User: The target is a DUF1257 domain-containing protein from Cyanophyceae, possibly just one domain of it. Where does this antibody Fv sit on it?

Target: MSHFQTLRSKLTDIELLKTCLRELGITVQTNTEVRGAGCQRIQADVVAVLEGGYDIGWSRNPNGSLDLVADLWGVASKHNIAELMSSINQKYMLNKTLTAIQQPGLQHARVQVMMQS

Starting design: VH: QVQLVQSGAEVKKPGASVKVSCKASGYTFTDYDLHWVRQAPGQGLEWMGTISPYRGMSNYAQKFQGRVSMTRDTSTSTVYMELSSLRYEDTAVYYCARFDLIYNPKAPFDSDNYKAYWGQGTLVTVSS VL: QSVLTQPASVSGSPGQSITISCTGTSSDVFLIGGVSWYQQHPGKAPKLMIYEDSKRPSGVSSRFSGSKSGNTASLTISGLQAEDEADYYCFSLISLFTYVFGGGTKLTVL

Backbone model:
């Protein structure tokens, strides 16, 4: 019995996602399985390996966006998943902005980076 | 063939509690979340909460936190919504529903798995 | 005071097209999941017309189309017919396991 669910997202940059996960101290694996309940597994392109036996994965949607794939209630039983997802999204948007500011012609800009919890 | 069949109408006094049941059939009960949605007379739809039948875990709209409890019985494929400390403004039709905003990978590209299924509704009237 | 704001009413004549909007109160409201649209006739349970922003379930007329741009989703009904007169609700995931309906829009066909 599989309880994996997919959540549509607007994240598109898989390399940026990996960077964001690592900066949050989360172990990242690629092209591997997401752990769910019992021995259930599902393939994903990027996997956030979490303590407690449940992982979060992302897979590329045909339209270029990344779909989150996980046993979401299983993850929620072991982690504060809402807080975790908020942290990932905030880090992603911050790093996307910082990358845009570092392009040629913008290197002289001073940006005060605000981290919000 | 998916069916959600709810318990019958209830009349309650203010301060009482009501427990509405929703029996699911025609699919594997533990594979899909179920939701409770209410509609007061002449008003819009209001999402109350969701329950995972597999885990028995629930999440409630903040408005109902502390007054609502959602449970399930996997042996009868039934979910329950209990609303306590009833007020006159809790008079509404209460629906259970299966609507899949979160895609279930068991049937990843079958558009029929995104169909919404609604119970027939249960009228709860709160009056003295 | 819904997170998703819809006009209270819209109207159109038979054969016209109309658009119903659904606007999130913050830019983050549509970052997670897709928008669904429900049609409700008086005394009946809601019927799903659009899911994942723009997809139609089988059996729903192609006269119904959906789109999303930024924090605004839209339902467009072309070739308006008398039976389209109903209430319409947008519906979305606003955080994991937390959902919301828009306030609803009454469509009148004149």
């Amino acid at each position: 019995m599989s309880h994996f669910q997919t959540l549509r997202s607007k994240l598109t940059d898989i390399e940026l996602l990996k960077t964001c996960l690592r900066e949050l101290g989360i172990t990242v694996q690629t092209n591997t399985e997401v752990r769910g309940a019992g021995c259930q597994r599902i393939q994903a392109d990027v996997v956030a390996v979490l303590e407690g036996g449940y992982d979060i994965g992302w897979s590329r949607n045909p339209n270029g966006s990344l779909d989150l794939v996980a046993d979401l209630w299983g993850v929620a039983s072991k982690h504060n998943i809402a807080e975790l997802m908020s942290s990932i999204n905030q880090k992603y948007m911050l790093n996307k902005t910082l990358t845009a500011i570092q392009q040629p012609g913008l290197q002289h800009a001073r940006v005060q980076v605000m981290m919000q919890s | 063939q998916v069916q959600l069949v709810q318990s019958g109408a209830e009349v309650k006094k203010p301060g009482a509690s009501v427990k509405v049941s929703c029996k699911a059939s025609g699919y594997t009960f533990t594979d899909y979340d179920l939701h409770w949605v209410r509609q007061a007379p002449g008003q819009g739809l209001e999402w109350m909460g969701t329950i995972s039948p597999y885990r028995g875990m629930s999440n409630y709209a903040q408005k109902f936190q502390g007054r609502v409890s959602m449970t399930r019985d996997t042996s009868t494929s039934t979910v329950y919504m209990e609303l306590s400390s009833l007020r006159y403004e809790d008079t509404a039709v209460y629906y259970c529903a299966r609507f899949d905003l979160i895609y279930n990978p068991k049937a990843p590209f079958d558009s029929d798995n995104y169909k919404a299924y609604w119970g027939q509704g249960t009228l709860v009237t709160v009056s003295s | 005071q819904s997170v998703l704001t819809q006009p209270a009413s819209v109207s159109g004549s038979p054969g016209q097209s109309i658009t119903i909007s659904c606007t999130g109160t913050s830019s983050d409201v549509f970052l997670i999941g897709g928008v669904s649209w429900y049609q409700q006739h008086p005394g009946k349970a809601p019927k799903l017309m659009i899911y994942e922003d723009s997809k139609r379930p089988s059996g729903v007329s192609s006269r119904f189309s959906g789109s999303k741009s930024g924090n605004t989703a839209s339902l467009t009904i072309s070739g308006l017919q008398a039976e389209d007169e109903a209430d319409y609700y947008c519906f979305s995931l606003i955080s994991l396991f937390t959902y919301v309906f828009g306030g609803g829009t009454k469509l009148t066909v004149l």

Advisor: The site spans a helical patch around target Trp73 and an extended stretch from target His3 to Lys10. The heavy chain (HC) surrounds Trp73 with its first two CDR loops, while the light chain (LC) meets the same patch and hydrogen-bonds to the backbone of target Arg8. Numbering is sequential along each chain. All structures and binding outcomes here are computed, not measured.

User: What does HC Asn104Ser + LC Leu31Pro do?

Advisor: This variant is predicted to bind worse than the start. HC Asn104 grazes target Phe4, and LC Leu31 grazes target Arg8, Ser9 and Lys10. Neither replacement keeps a steady contact, and the antibody docks differently. Such faint contacts explain little, though altered loop shape might matter.

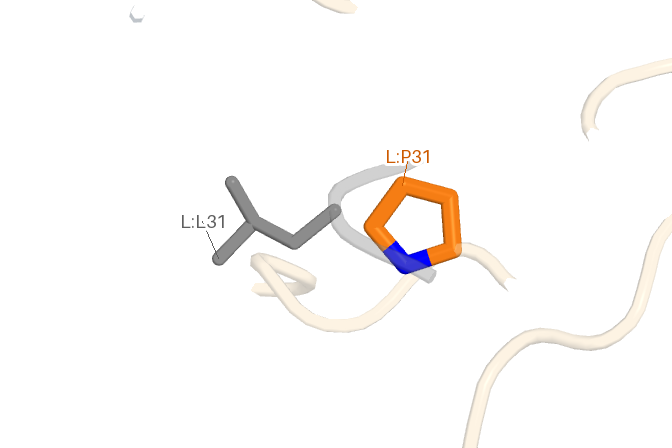
LC Leu31Pro, with the old binder overlaid on the new placement: old side chain gray, new orange, and target residues, blue in other close-ups, too distant to draw. Each close-up shows one of several predicted models, with close polar atoms joined by dashes; the discussion ignores those that don't recur across predictions.

User: And LC Gly33Ser + LC Phe97Tyr?

Advisor: Computed binding goes down sharply. In the start, LC Gly33 makes a backbone hydrogen bond with target Arg8, and LC Phe97 rests against target Leu72 and Trp73. The variant cannot be placed reliably, so its contacts are unknown and neither change can be singled out.

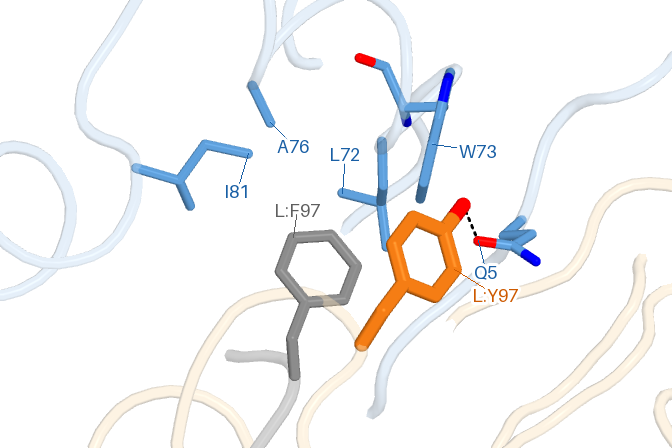
LC Phe97Tyr with target Gln5, Leu72, Trp73, Ala76 and Ile81.

User: How about LC Leu31Arg + LC Gly33Met?

Advisor: It is predicted to bind far worse, again without a trustworthy bound structure. A side chain at LC 33 may disturb the backbone pairing with target Arg8, and the new arginine might be repelled by target Arg8 and Lys10.

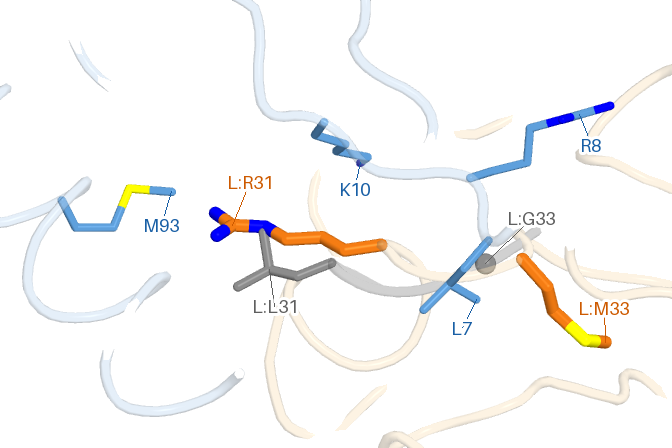
LC Leu31Arg + LC Gly33Met, overlaid on the earlier design's placement, with target Leu7, Arg8, Lys10 and Met93.

User: What happens with HC Ser58Val + HC Pro105Asn?

Advisor: The pair is predicted to diminish binding. HC 58 only brushes target Trp73 either way. HC Pro105 nestles against target Phe4, Gln5 and Ile42, whereas asparagine offers a backbone hydrogen bond to Phe4. HC Arg55 and Met57 also lose some packing, so the new bond may not repay the loss of fit.

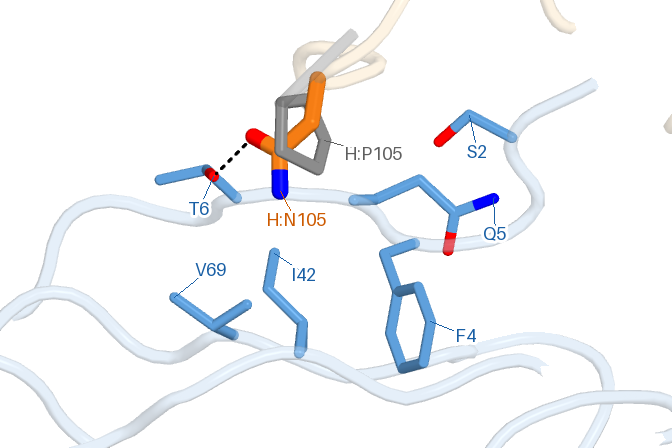
HC Pro105Asn with target residues including Phe4, Gln5 and Ile42.

User: And HC Asp33Phe + LC Gly33Trp?

Advisor: Computed binding goes far down, so the start remains the running best. Phenylalanine cannot make HC Asp33's side-chain hydrogen bonds to target Gln5 and Trp73, and tryptophan may crowd the backbone near target Arg8. With no reliable placement, the cause stays uncertain.

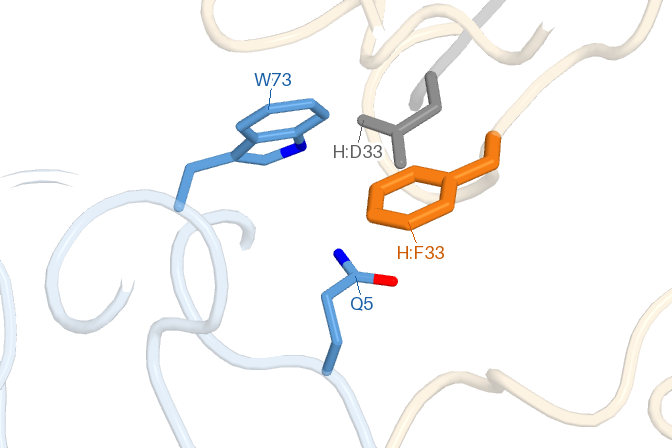
HC Asp33Phe with target Gln5 and Trp73.

User: What about LC Phe97Trp?

Advisor: This change is predicted to boost binding, and the variant becomes the running best. In CDR-L3, tryptophan keeps the contacts with target Leu72 and Trp73, reaches Ala76 and hydrogen-bonds to Gln5, plausibly thanks to its larger ring and NH group. Target Arg8 also gains a backbone hydrogen bond with LC Ile32 and a salt bridge with LC Asp53, and no longer sits near the like charge of LC Lys55.

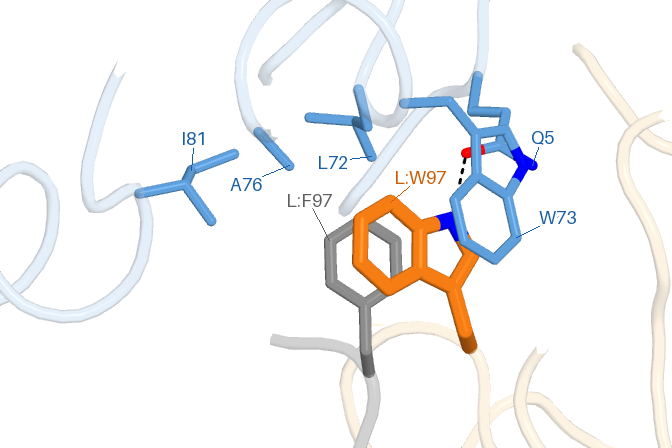
LC Phe97Trp with target Gln5, Leu72, Trp73, Ala76 and Ile81.

User: On that background, what does HC Tyr54Phe + HC Arg55Tyr do?

Advisor: Computed binding goes up greatly, making this the running best. Either ring at HC 54, in CDR-H2, lies against target His3 and Ala37. HC Arg55 hydrogen-bonds to target Tyr54 and Ser77 and leans on Trp73 and Gly74. Tyrosine bonds to target Tyr54 and Asp71 and presses against both, as well as Trp73 and Gly74. That broader fit may explain the gain, although the two changes are not separated here.

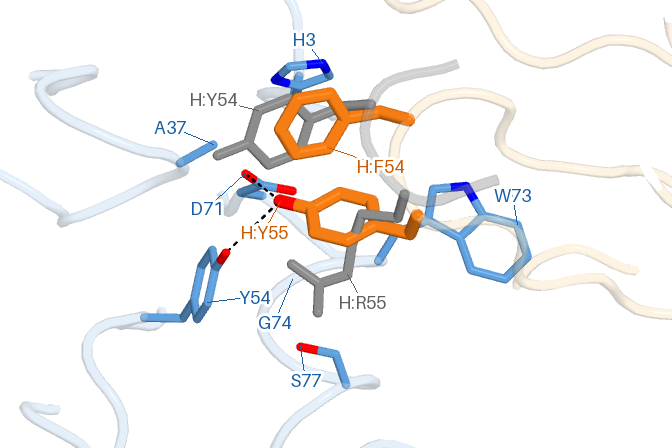
HC Tyr54Phe + HC Arg55Tyr with target His3, Ala37, Tyr54, Asp71, Trp73, Gly74 and Ser77.

User: How does HC Tyr55Asn + LC Ile32Thr fare?

Advisor: It is predicted to bind much worse. Asparagine gives up tyrosine's packing and hydrogen bonds, merely skimming target Trp73 and Ser77. Threonine loses LC Ile32's snug contact with target Leu7 and its backbone bond with Arg8. Both smaller residues seem to leave their sites underfilled.

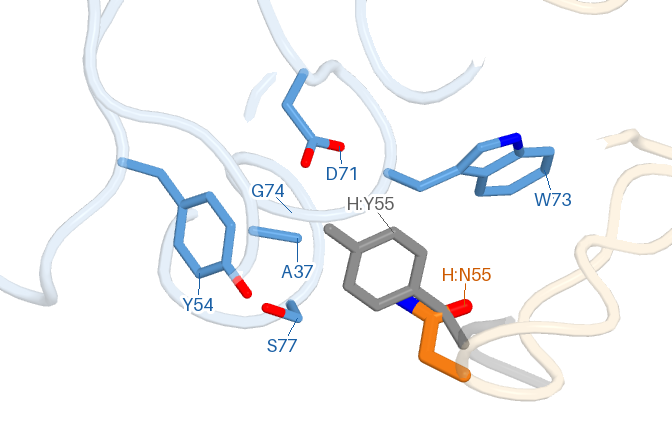
HC Tyr55Asn with target residues including Tyr54, Asp71, Trp73 and Ser77.

User: And HC Phe54Asp + LC Leu31Phe?

Advisor: Computed binding goes down. Aspartate hydrogen-bonds to target His3 and touches Ser2, but leaves Ala37. LC Leu31's contact with target Lys10 disappears, and HC Thr50, HC Tyr55 and LC Leu96 each lose some packing. The added hydrogen bonds, including one from HC Lys106 to target Arg41, apparently do not compensate.

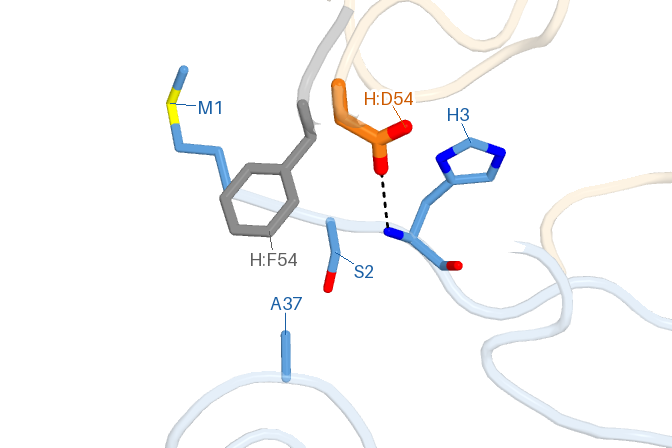
HC Phe54Asp with target Met1, Ser2, His3 and Ala37.

User: What about LC Leu96Ile + LC Trp97Phe?

Advisor: This variant is predicted to bind better and becomes the running best. Isoleucine touches target Leu7 and Ile81, as leucine does. Phenylalanine keeps target Leu72, Trp73 and Ala76 but drops Ile81 and the Gln5 hydrogen bond, while HC Tyr55 loses its bond to target Tyr54. The contacts do not explain the gain, and the paired changes cannot show that phenylalanine itself beats tryptophan.

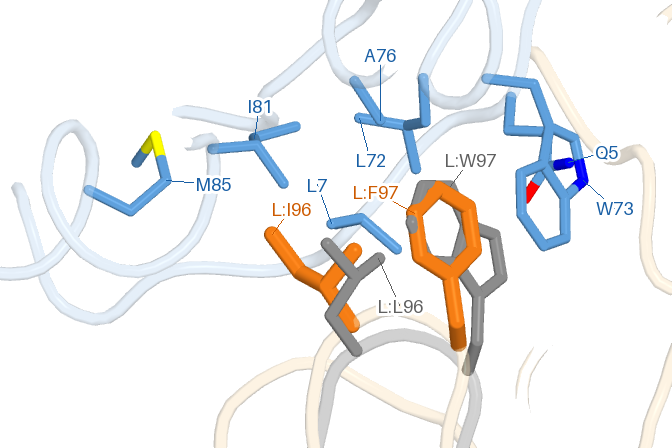
LC Leu96Ile + LC Trp97Phe with target residues including Gln5, Leu7, Leu72, Trp73 and Ile81.

User: What does HC Asn104Met do?

Advisor: Computed binding stays about level, and the change is not kept. Asparagine in this CDR-H3 position brushes target Thr6 and Ile42, and methionine only Thr6, suggesting that neither contributes much directly.

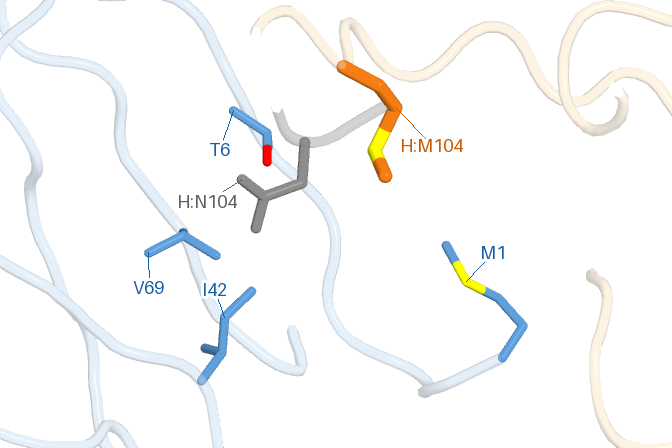
HC Asn104Met with target Met1, Thr6, Ile42 and Val69.

User: And HC Asp33Leu + HC Ser52Met?

Advisor: Together they are predicted to diminish binding. Both positions still lie against target Trp73, but leucine loses aspartate's hydrogen bond to it. Target His3 gains contact with the methionine and a hydrogen bond from HC Asp31. The missing polar partner for Trp73, or extra bulk beside it, may outweigh these additions.

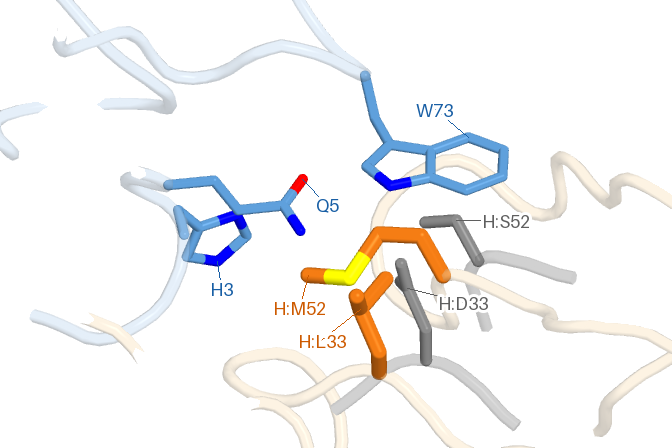
HC Asp33Leu + HC Ser52Met with target His3, Gln5 and Trp73.

User: How about LC Phe97Arg?

Advisor: The variant is predicted to bind worse. Arginine retains contact with target Trp73 but loses Leu72 and Ala76. Although HC Pro105 picks up target Thr6, a flexible, charged side chain probably suits this hydrophobic patch less well than an aromatic ring.

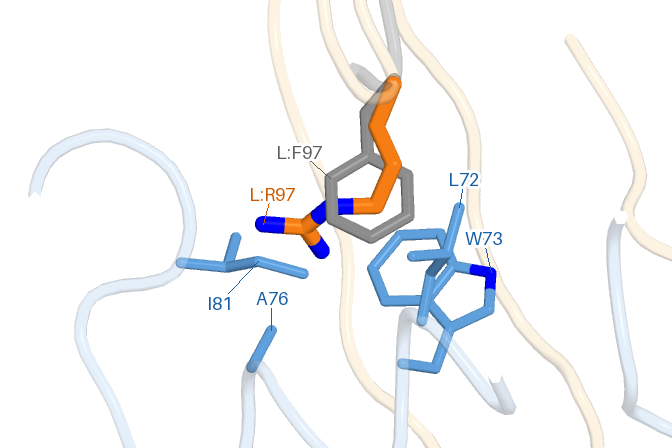
LC Phe97Arg with target Leu72, Trp73, Ala76 and Ile81.

User: What happens with HC Ser52Asn + HC Ala107Asn?

Advisor: Computed binding goes down. HC 52 rests against target Trp73 before and after, and HC 107 has no lasting target contact in either form. The antibody shifts, perhaps because of the larger residue beside Trp73, but the contacts give no clear cause.

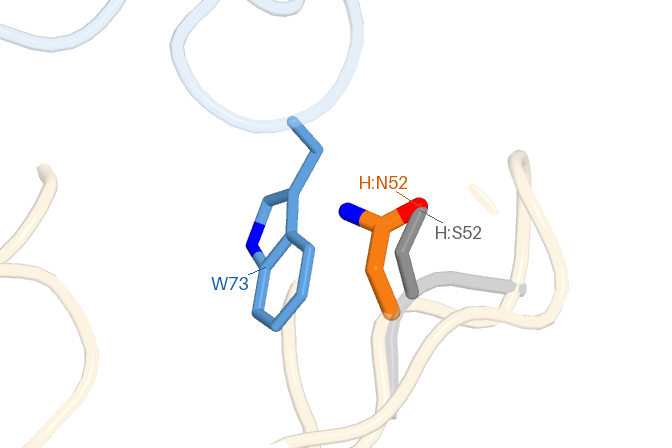
HC Ser52Asn with target Trp73.

User: And HC Tyr55Arg?

Advisor: This reversal is predicted to diminish binding. Arginine forms a salt bridge with target Asp71 and still touches Trp73, but loses tyrosine's packing against target Tyr54, Asp71 and Gly74. The antibody shifts, gaining contacts through HC Ile102 and LC Leu31 while losing others through LC Ile32, Ile96 and Phe97. This single change isolates a preference for tyrosine, suggesting that ring fit matters more here than charge pairing.

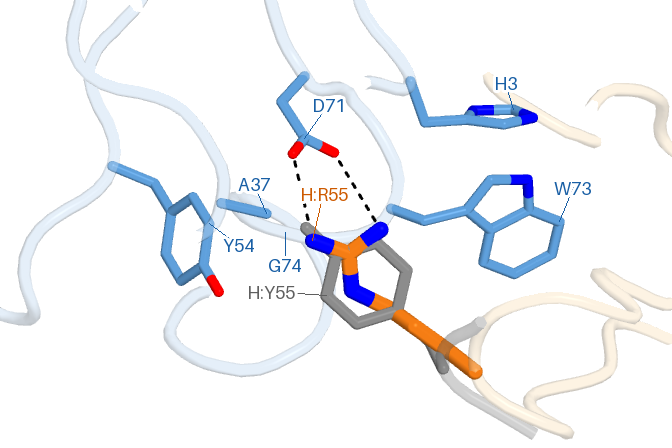
HC Tyr55Arg with target residues including Tyr54, Asp71, Trp73 and Gly74.

User: What about LC Leu31Pro + LC Ile32Leu?

Advisor: It is predicted to bind about as well, so the running best stands. Proline keeps contact with target Lys10 but not Ser9. Leucine loses the packing against target Leu7 yet preserves the backbone bond with Arg8, and HC Pro105 gains target Thr6. That backbone bond may matter more than the exact side chain at LC 32.

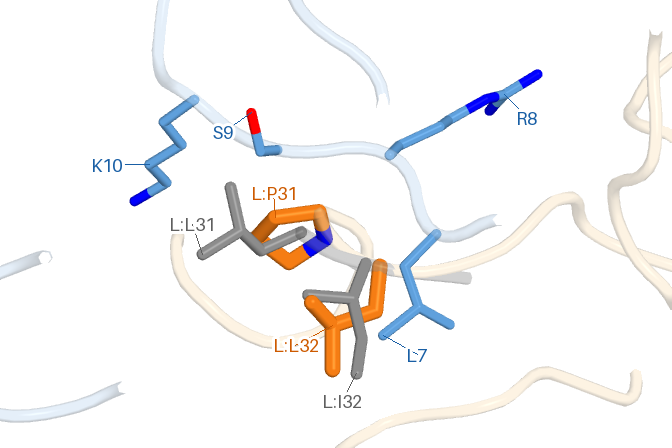
LC Leu31Pro + LC Ile32Leu with target Leu7, Arg8, Ser9 and Lys10.

User: Which design is best overall?

Advisor: The one carrying HC Tyr54Phe + HC Arg55Tyr + LC Leu96Ile, with LC 97 back at its original phenylalanine. It is predicted to bind far better than the start, with a confidently modelled interface.

Final design: VH: QVQLVQSGAEVKKPGASVKVSCKASGYTFTDYDLHWVRQAPGQGLEWMGTISPFYGMSNYAQKFQGRVSMTRDTSTSTVYMELSSLRYEDTAVYYCARFDLIYNPKAPFDSDNYKAYWGQGTLVTVSS VL: QSVLTQPASVSGSPGQSITISCTGTSSDVFLIGGVSWYQQHPGKAPKLMIYEDSKRPSGVSSRFSGSKSGNTASLTISGLQAEDEADYYCFSLISIFTYVFGGGTKLTVL

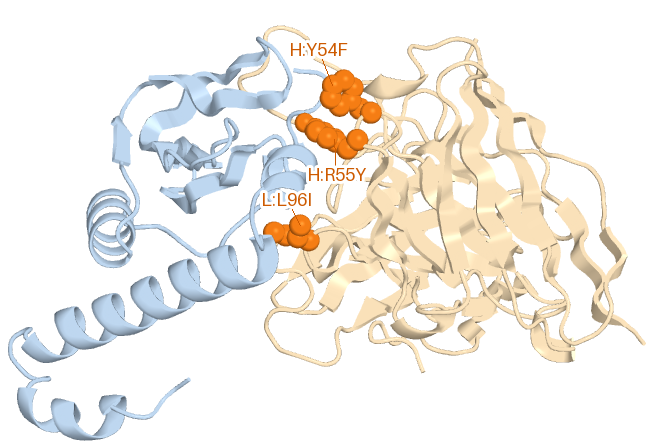
The whole final complex, with the target pale blue, the binder pale orange and side chains that differ from the start as orange spheres.

User: What does this target want from a binder?

Advisor: The predictions favor a close enclosure of target Trp73. The clearest preferences are tyrosine at HC 55, combining ring packing with a hydrogen bond to target Asp71, and phenylalanine or tryptophan at LC 97, covering target Leu72, Trp73 and Ala76. HC Asp33, Thr50, Ser52 and Met57 complete the enclosure. Paired changes suggest keeping a hydrogen-bond acceptor at HC 33, a small residue at HC 52, an aromatic ring at HC 54, proline at HC 105 and a branched hydrophobic residue at LC 96.

Along the target's extended stretch, the predictions favor an aliphatic residue at LC 32 whose backbone pairs with target Arg8. Glycine is the safest choice at LC 33, since every variant replacing it is predicted to bind far worse, though each carries another change. The predictions argue against arginine at HC 55 or LC 97, and against trading close packing for extra polar contacts.